Designing a minibinder for bacterial lactoylglutathione lyase

Target sequence: MPKSWPCGCSKSSDRQAQAMKYLHTMVRVSDLDASLRFYRDALGLQLLRQFDVPSGRFTLAFLAAPGDSQSQIELTHNWDENAYTQGRNFGHLAYAVDDIYATCQRLQDHGVQIVRPPRDGHMAFVRSPDHISIELLQRGTPLPPAEPWVSMPNIGQW

Starting binder, 86 residues: QQMSEEDRLLQLMIDLRDIMKKEGGQEAAERALQRARQIQQQGGGASNEEVNEAMQEVWDVYDELVKENPENEDFALHIMYRVLYQ

The two are predicted to dock like this:
Amino acid sequence: MPKSWPCGCSKSSDRQAQAMKYLHTMVRVSDLDASLRFYRDALGLQLLRQFDVPSGRFTLAFLAAPGDSQSQIELTHNWDENAYTQGRNFGHLAYAVDDIYATCQRLQDHGVQIVRPPRDGHMAFVRSPDHISIELLQRGTPLPPAEPWVSMPNIGQW
Amino acid sequence: QQMSEEDRLLQLMIDLRDIMKKEGGQEAAERALQRARQIQQQGGGASNEEVNEAMQEVWDVYDELVKENPENEDFALHIMYRVLYQ
């Protein structure tokens, strides 16, 4: 080890092993305000940046879970586009949550349908306004079964 | 109606300046905007080299963003792409 290399700074040798970095997944949105109500207000992501690019006629918004700013979703609103189709090849985004019942209740309070309810106290699915599938996973052990979740049926596919 | 290349360049640099007010790199963005204004004021006489030089100043914005905070690299790279290659 070089004489100037402090103990613990050997982590700098890992920089070559981490040359690639994940930045974001982009999804197009037909209505930015509706999507922000879903991703930020209902789902609980933090809005990191938002800006308009008038020369290109689009707006970008970047969101991430609190405390996890490296795992970003980019919302792209092209001003001249108002609808998108969803193919079967894209699956879902997934987020771990501290209380899946509280999260699903907040989503319902914002008018979001729970397509697969957390009957097992562990996993749920919802969809964005543009039908992007979102998986929610209870961090830690599943919560005890509770109403209304344990009796709630699935709605379609996710 | 079609915009001239000089008018398009000016609009790009206005957008870049407005984005950078919140993110850093304001000095480089202001230089790029002033260069685009000078080219636009030539009334359509700018050469391809002059336009390319103005576009090169956008990369100074990237450098300033990353220098000020290396955690800006993902944003800076994305913005260079979206601004330059709309």

The site on this lyase is a stretch of strands, where hydrophobic F51, F58, L60 and F62 sit near charged R49 and E74, together with loops that include P54, S55 and the first residues of the chain. The starting binder meets it mainly through helices 1 and 4. All structures and binding outcomes here are computed, and none is measured. Each design changes the parent, the best binder so far.

Binder H78, in helix 4, rests against target H24 and F62 and hydrogen-bonds to target E74. Does H78→Y help or harm binding?

Prediction: It helps greatly, and this design becomes the parent. Tyrosine keeps those interactions and also packs against target E74. The pose shifts, bringing binder F75 onto target F62 and binder Q86 onto target F58. The larger ring probably fills the space better while still offering a hydrogen-bond donor.

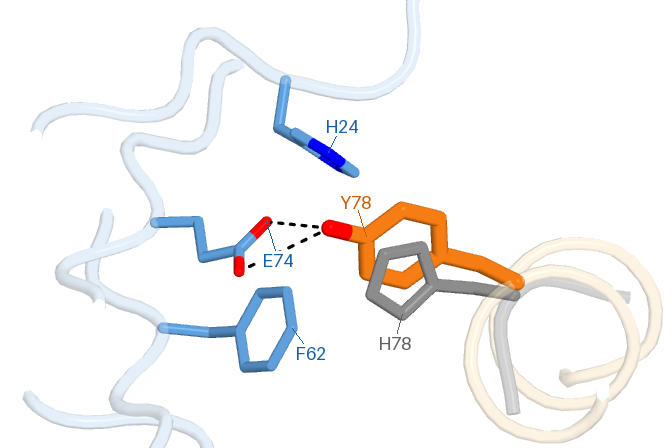
H78→Y beside target H24, F62 and E74, with the old binder overlaid on the new pose, the old side chain gray, the new orange and the target blue. Each close-up shows one of several predicted models, with close polar atoms joined by dashes; the discussion ignores those that don't recur across predictions.

Binder Y78 lies against target H24, F62 and E74, while Q86, at the chain's end, touches target S55, G56 and F58. Would Y78→K with Q86→I make a stronger or weaker candidate?

Prediction: Much weaker, it seems. In a shifted pose, lysine hydrogen-bonds to target Q72 instead of E74, and isoleucine touches only target F58. Losing the ring may matter, but so may losing the glutamine's hydrogen bond to target S55.

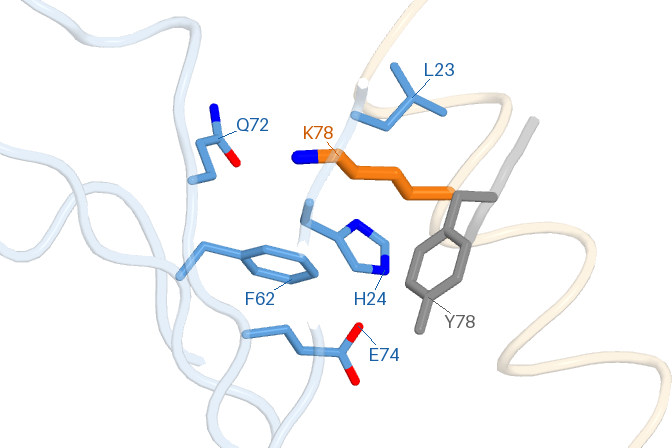
Y78→K with target L23, H24, F62, Q72 and E74.

Binder R82, in helix 4, lies across target F58 and L60 and forms a salt bridge with target E74. Is the binder improved by R82→E?

Prediction: It appears not; binding worsens sharply. The packing disappears, the pose moves, and the new carboxylate sits near target E74. Repulsion has probably replaced attraction.

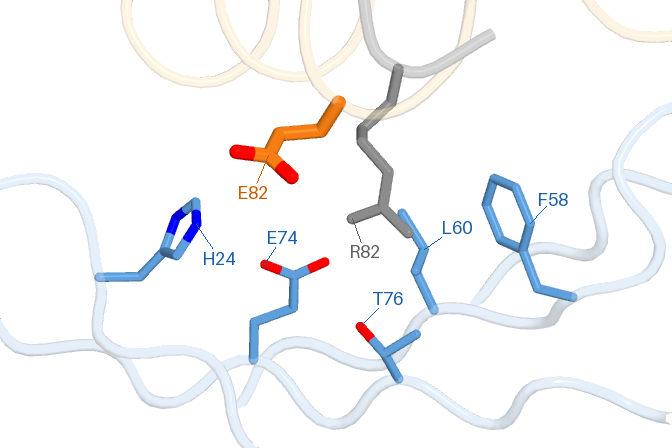
R82→E with target H24, F58, L60, E74 and T76.

Binder N52, in helix 3, has no stable contact with the target. Is the N52→H design worse than the parent?

Prediction: No, it is about equivalent, and the parent stays. Histidine finds no steady partner either.

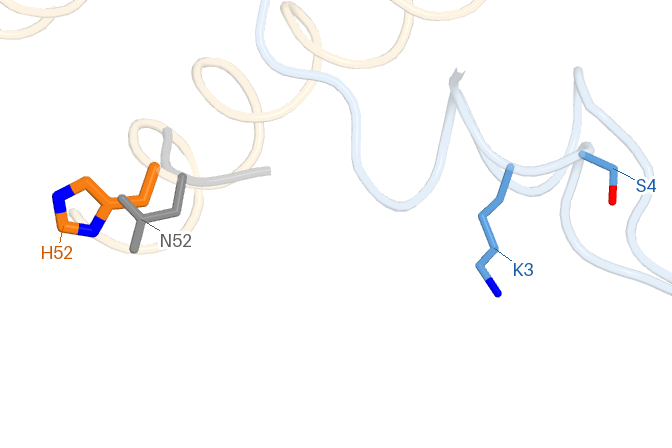
N52→H near target K3 and S4.

Binder Q11, in helix 1, leans on target S55. Is Q11→T better, worse or the same?

Prediction: About the same, so it is not kept. The shorter threonine only grazes S55. Binder R82 gains a hydrogen bond to target T76, while binder Q86 leaves target G56. The glutamine's contact seems dispensable.

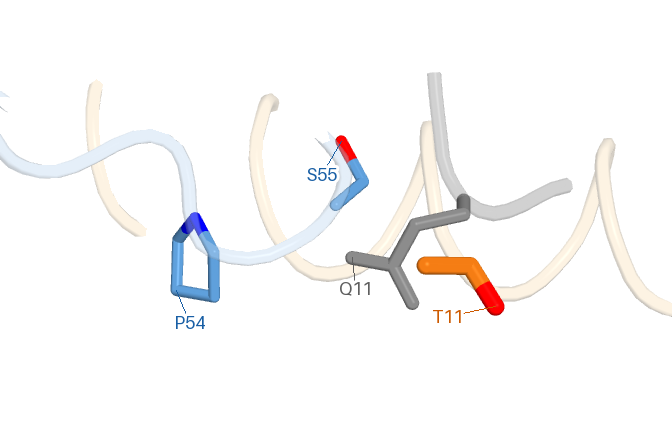
Q11→T with target P54 and S55.

Binder D15, in helix 1, nestles against target V53, P54 and S55, hydrogen-bonding to the serine's backbone and side chain. Binder D74, in helix 4, pairs with target K21 and touches target L23. What do D15→N and D74→L do to complex formation?

Prediction: It is strongly disfavored, and no reliable pose emerges. Asparagine should accept the loop's hydrogen bonds less strongly, and leucine cannot form a salt bridge. Either loss could be responsible.

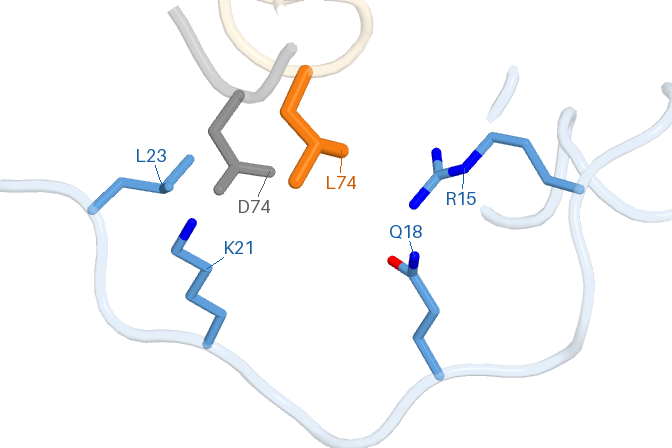
D74→L with target R15, Q18, K21 and L23.

Binder D15 holds the target's S55 loop, and F75, in helix 4, sits against target R49, F51 and F62. Binder W59 (helix 3) and Y81 (helix 4) make no lasting contact. Do D15→N, W59→Q, F75→W and Y81→G help or harm?

Prediction: They do great harm, leaving the binder's placement uncertain. Asparagine may loosen the loop contact, tryptophan may crowd its neighbors, and glycine may destabilize helix 4. These effects cannot be separated.

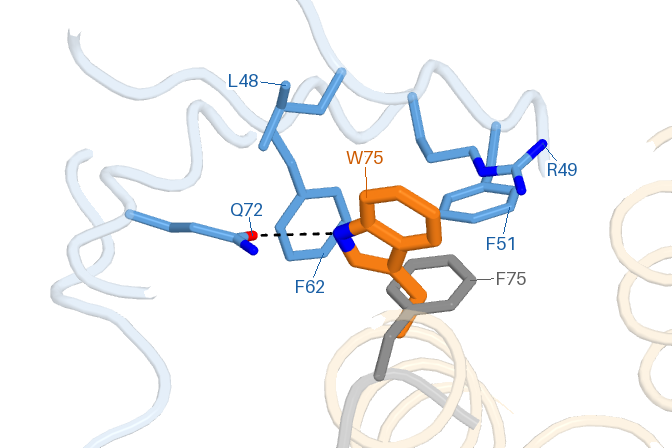
F75→W with target L48, R49, F51, F62 and Q72.

Binder L12, in helix 1, just brushes target S55, and L77, in helix 4, has no steady partner. Would L12→M with L77→T be stronger or weaker?

Prediction: Neither; it seems equivalent, and the parent stays. Both positions remain peripheral. Binder F75 slips off target F62, and binder Q86 off target G56, at no evident cost.

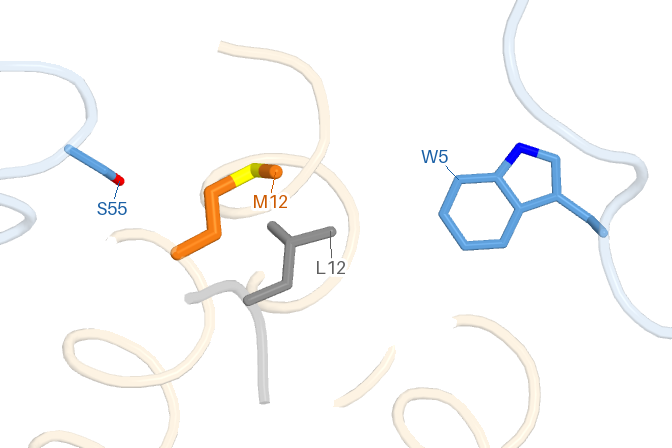
L12→M with target W5 and S55.

Binder I19, in helix 1, touches target F51, and Y78 hydrogen-bonds to target E74. Binder E5 (helix 1) and G43 (a loop) lack stable contacts. Is the binder improved by E5→T, I19→E, G43→Q and Y78→D?

Prediction: It appears not; binding is far worse, with no trustworthy pose. Plausibly, glutamate suits the target's F51 ring poorly and aspartate is repelled by target E74, though neither is tested alone.

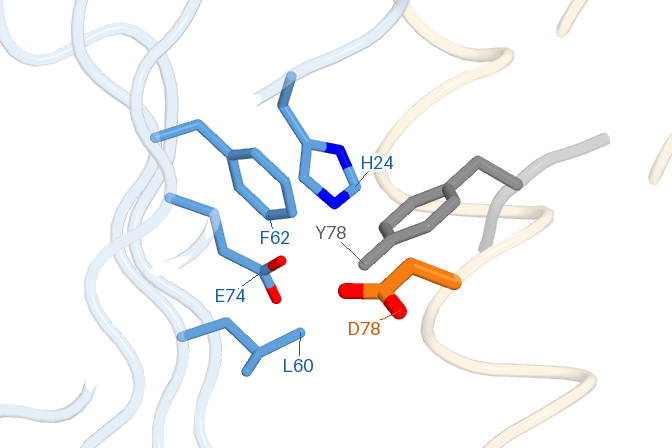
Y78→D with target H24, L60, F62 and E74.

Binder V51, in helix 3, makes no sustained contact with the target. Is V51→S worse than the parent?

Prediction: Yes, it is worse. Serine makes no steady contact either, yet the pose shifts. The contacts do not explain this; perhaps valine supports the binder's own fold.

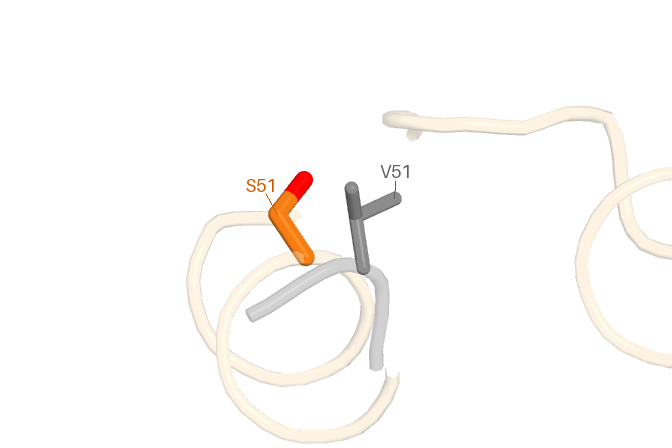
V51→S with the old binder overlaid on the new pose and no target residue near enough to draw.

Binder E5, N48, N52 and Y81, spread over helices 1, 3 and 4, all lack steady target partners. Is the design with E5→L, N48→Q, N52→Q and Y81→F better, worse or the same?

Prediction: Far worse, and it has no dependable pose. The parent's contacts offer no explanation.

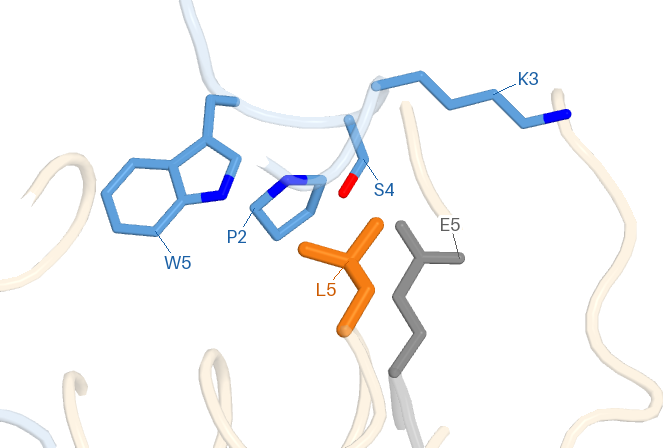
E5→L, overlaid on the earlier design's pose, near target P2, K3, S4 and W5.

Binder Y78 packs among target H24, F62 and E74, whereas E5 and D7 (helix 1) and R35 (helix 2) have no regular contacts. How do E5→T, D7→N, R35→Q and Y78→D affect complex formation?

Prediction: It is heavily disfavored, with no convincing pose. Aspartate facing target E74 is again the natural suspect, but both designs containing it also carry E5→T and other changes.

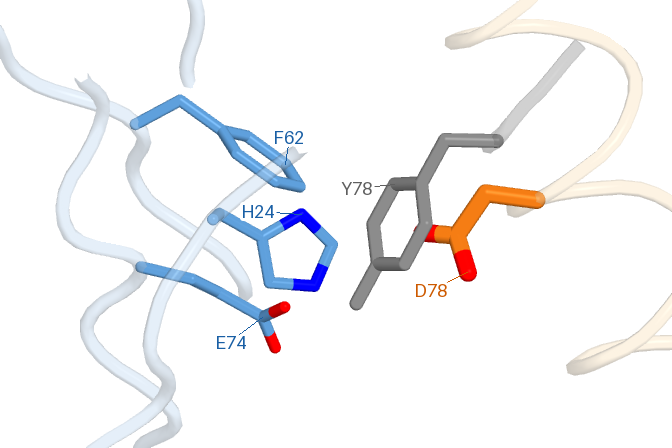
Y78→D with target H24, F62 and E74.

In binder helix 1, R8 skims target S55, I19 touches target F51, and M20 and K22 have no stable partners. Do R8→Y, I19→V, M20→F and K22→E help or harm?

Prediction: They help, and all four enter the new parent. Y8 packs against target P2, W5 and S55, and V19 keeps the contact with target F51. F20 and E22 gain no partners, and binder N72 loses its hydrogen bond to target R49. The tyrosine's reach to the start of the target chain is a plausible cause, though it is not isolated.

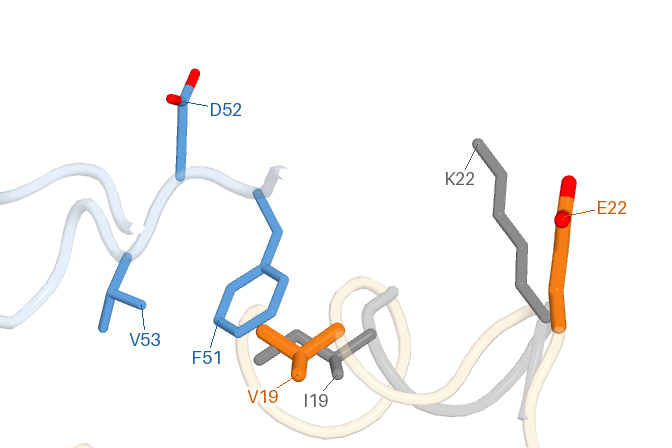
I19→V and K22→E with target F51, D52 and V53.

In this parent, Q56 and W59 of helix 3 touch target P6 and G8, respectively. Binder R82 pairs with target E74, and L84 grazes target W5. Would Q56→M, W59→Y, R82→E and L84→A give a stronger or weaker candidate?

Prediction: Much weaker, it seems, with no credible pose. R82→E was very damaging alone and may suffice to explain this.

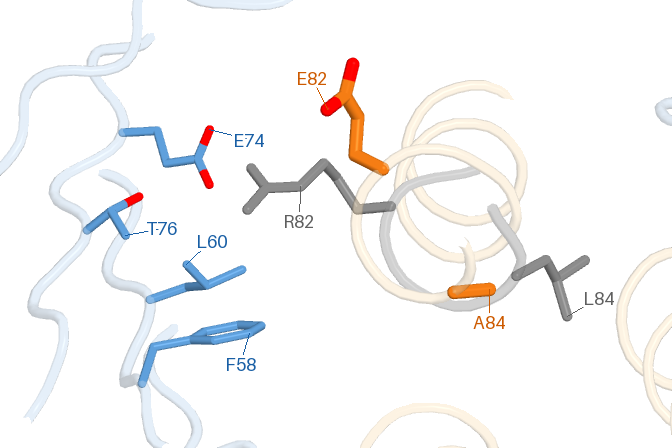
R82→E and L84→A with target F58, L60, E74 and T76.

Binder Y8 contacts target P2, W5 and S55, and D15 hydrogen-bonds to that serine. Binder Y62 (helix 3) brushes target R15, and I79 (helix 4) packs against target F51 and F62. Is the binder improved by Y8→I, D15→E, Y62→M and I79→V?

Prediction: It appears not; binding deteriorates greatly and the pose becomes uncertain. Glutamate may be too long for the loop's hydrogen bonds, and the smaller residues at 8 and 79 may leave gaps. No single change can be blamed.

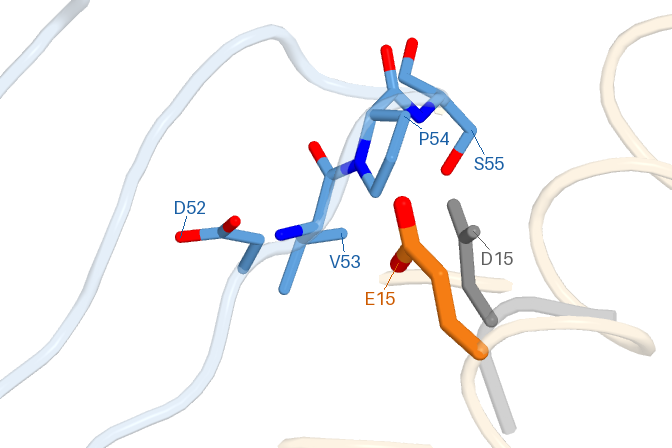
D15→E, overlaid on the earlier design's pose, with target D52, V53, P54 and S55.

Binder E50, in helix 3, has no persistent target contact. Is E50→A worse than the parent?

Prediction: No, it is about equivalent, and is not carried forward. Alanine also stays clear of the target, so this charge seems unimportant.

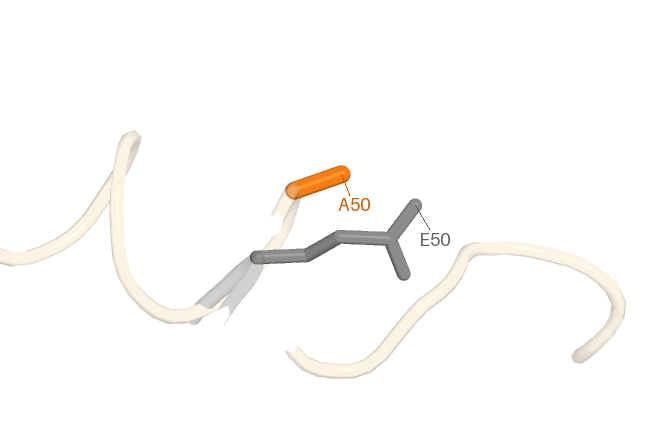
E50→A, with no target residue close enough to show.

Binder L12 now rests on target W5, while A54, in helix 3, has no steady contact. Is L12→M with A54→L better, worse or the same?

Prediction: Better, and this becomes the parent. Methionine spans target W5 and S55, and leucine lightly touches W5. Extra hydrophobic surface near the tryptophan may help. L12→M brought no gain alongside L77→T in an earlier parent, so the benefit could come from the leucine, the new surroundings or the pairing.

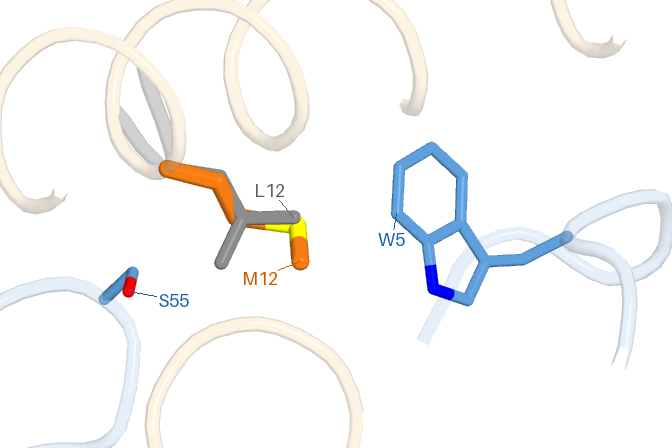
L12→M with target W5 and S55.

Binder Y78 still packs against target H24 and F62 and hydrogen-bonds to target E74. How does Y78→F affect complex formation?

Prediction: It is disfavored, and the parent stays. The ring keeps H24 and F62 but loses E74. Binder R82 also loses target E74 and L60, and binder I79 leaves target F62. The missing hydroxyl probably helped organize this whole cluster.

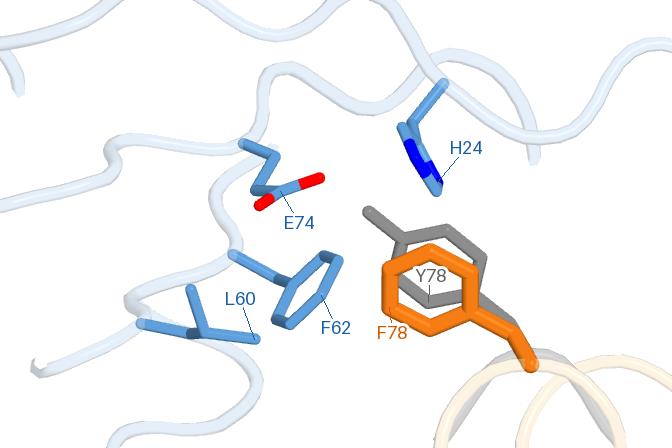
Y78→F with target H24, L60, F62 and E74.

The best design carries R8→Y, L12→M, I19→V, M20→F, K22→E, A54→L and H78→Y. It is predicted to bind far better than the starting binder, with a confidently modelled interface.

Final sequence: QQMSEEDYLLQMMIDLRDVFKEEGGQEAAERALQRARQIQQQGGGASNEEVNELMQEVWDVYDELVKENPENEDFALYIMYRVLYQ

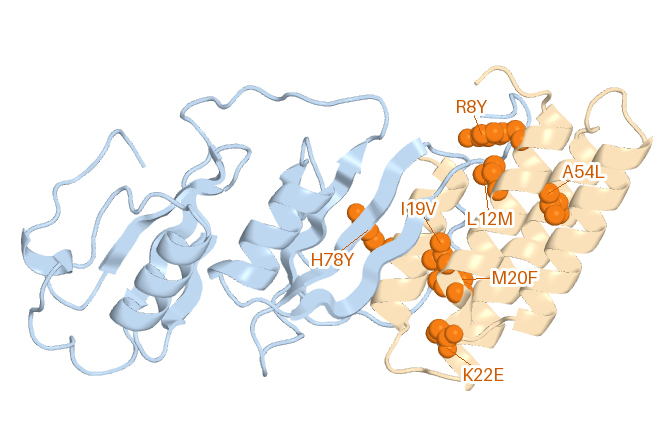
The final complex, with the target pale blue, the binder pale orange and side chains that differ from the start as orange spheres.

The predictions favor a binder built around target E74, with two partners for it in helix 4: tyrosine at 78, offering both a ring and a hydroxyl, and arginine at 82, offering positive charge and packing against target F58 and L60. Single changes support both choices.

With less direct evidence, they favor hydrophobic residues at binder 19, 75 and 79 over target F51, and aspartate at binder 15 for the S55 loop. Binder E23 and D74 complement the charges of target R49 and K21. Aromatic or hydrophobic residues at binder 8, 12 and 51 suit the target's P2 and W5 region, where binder L9, M55, L84 and Y85 also pack in the final model.

The models argue against acids facing target E74, removing the hydroxyl at binder 78, and serine at binder 51. Every design that replaces binder D15 also fares badly, though always with other changes. Binder positions 11, 50 and 52 tolerate the single changes tried, but a residue without target contacts is not necessarily safe to replace.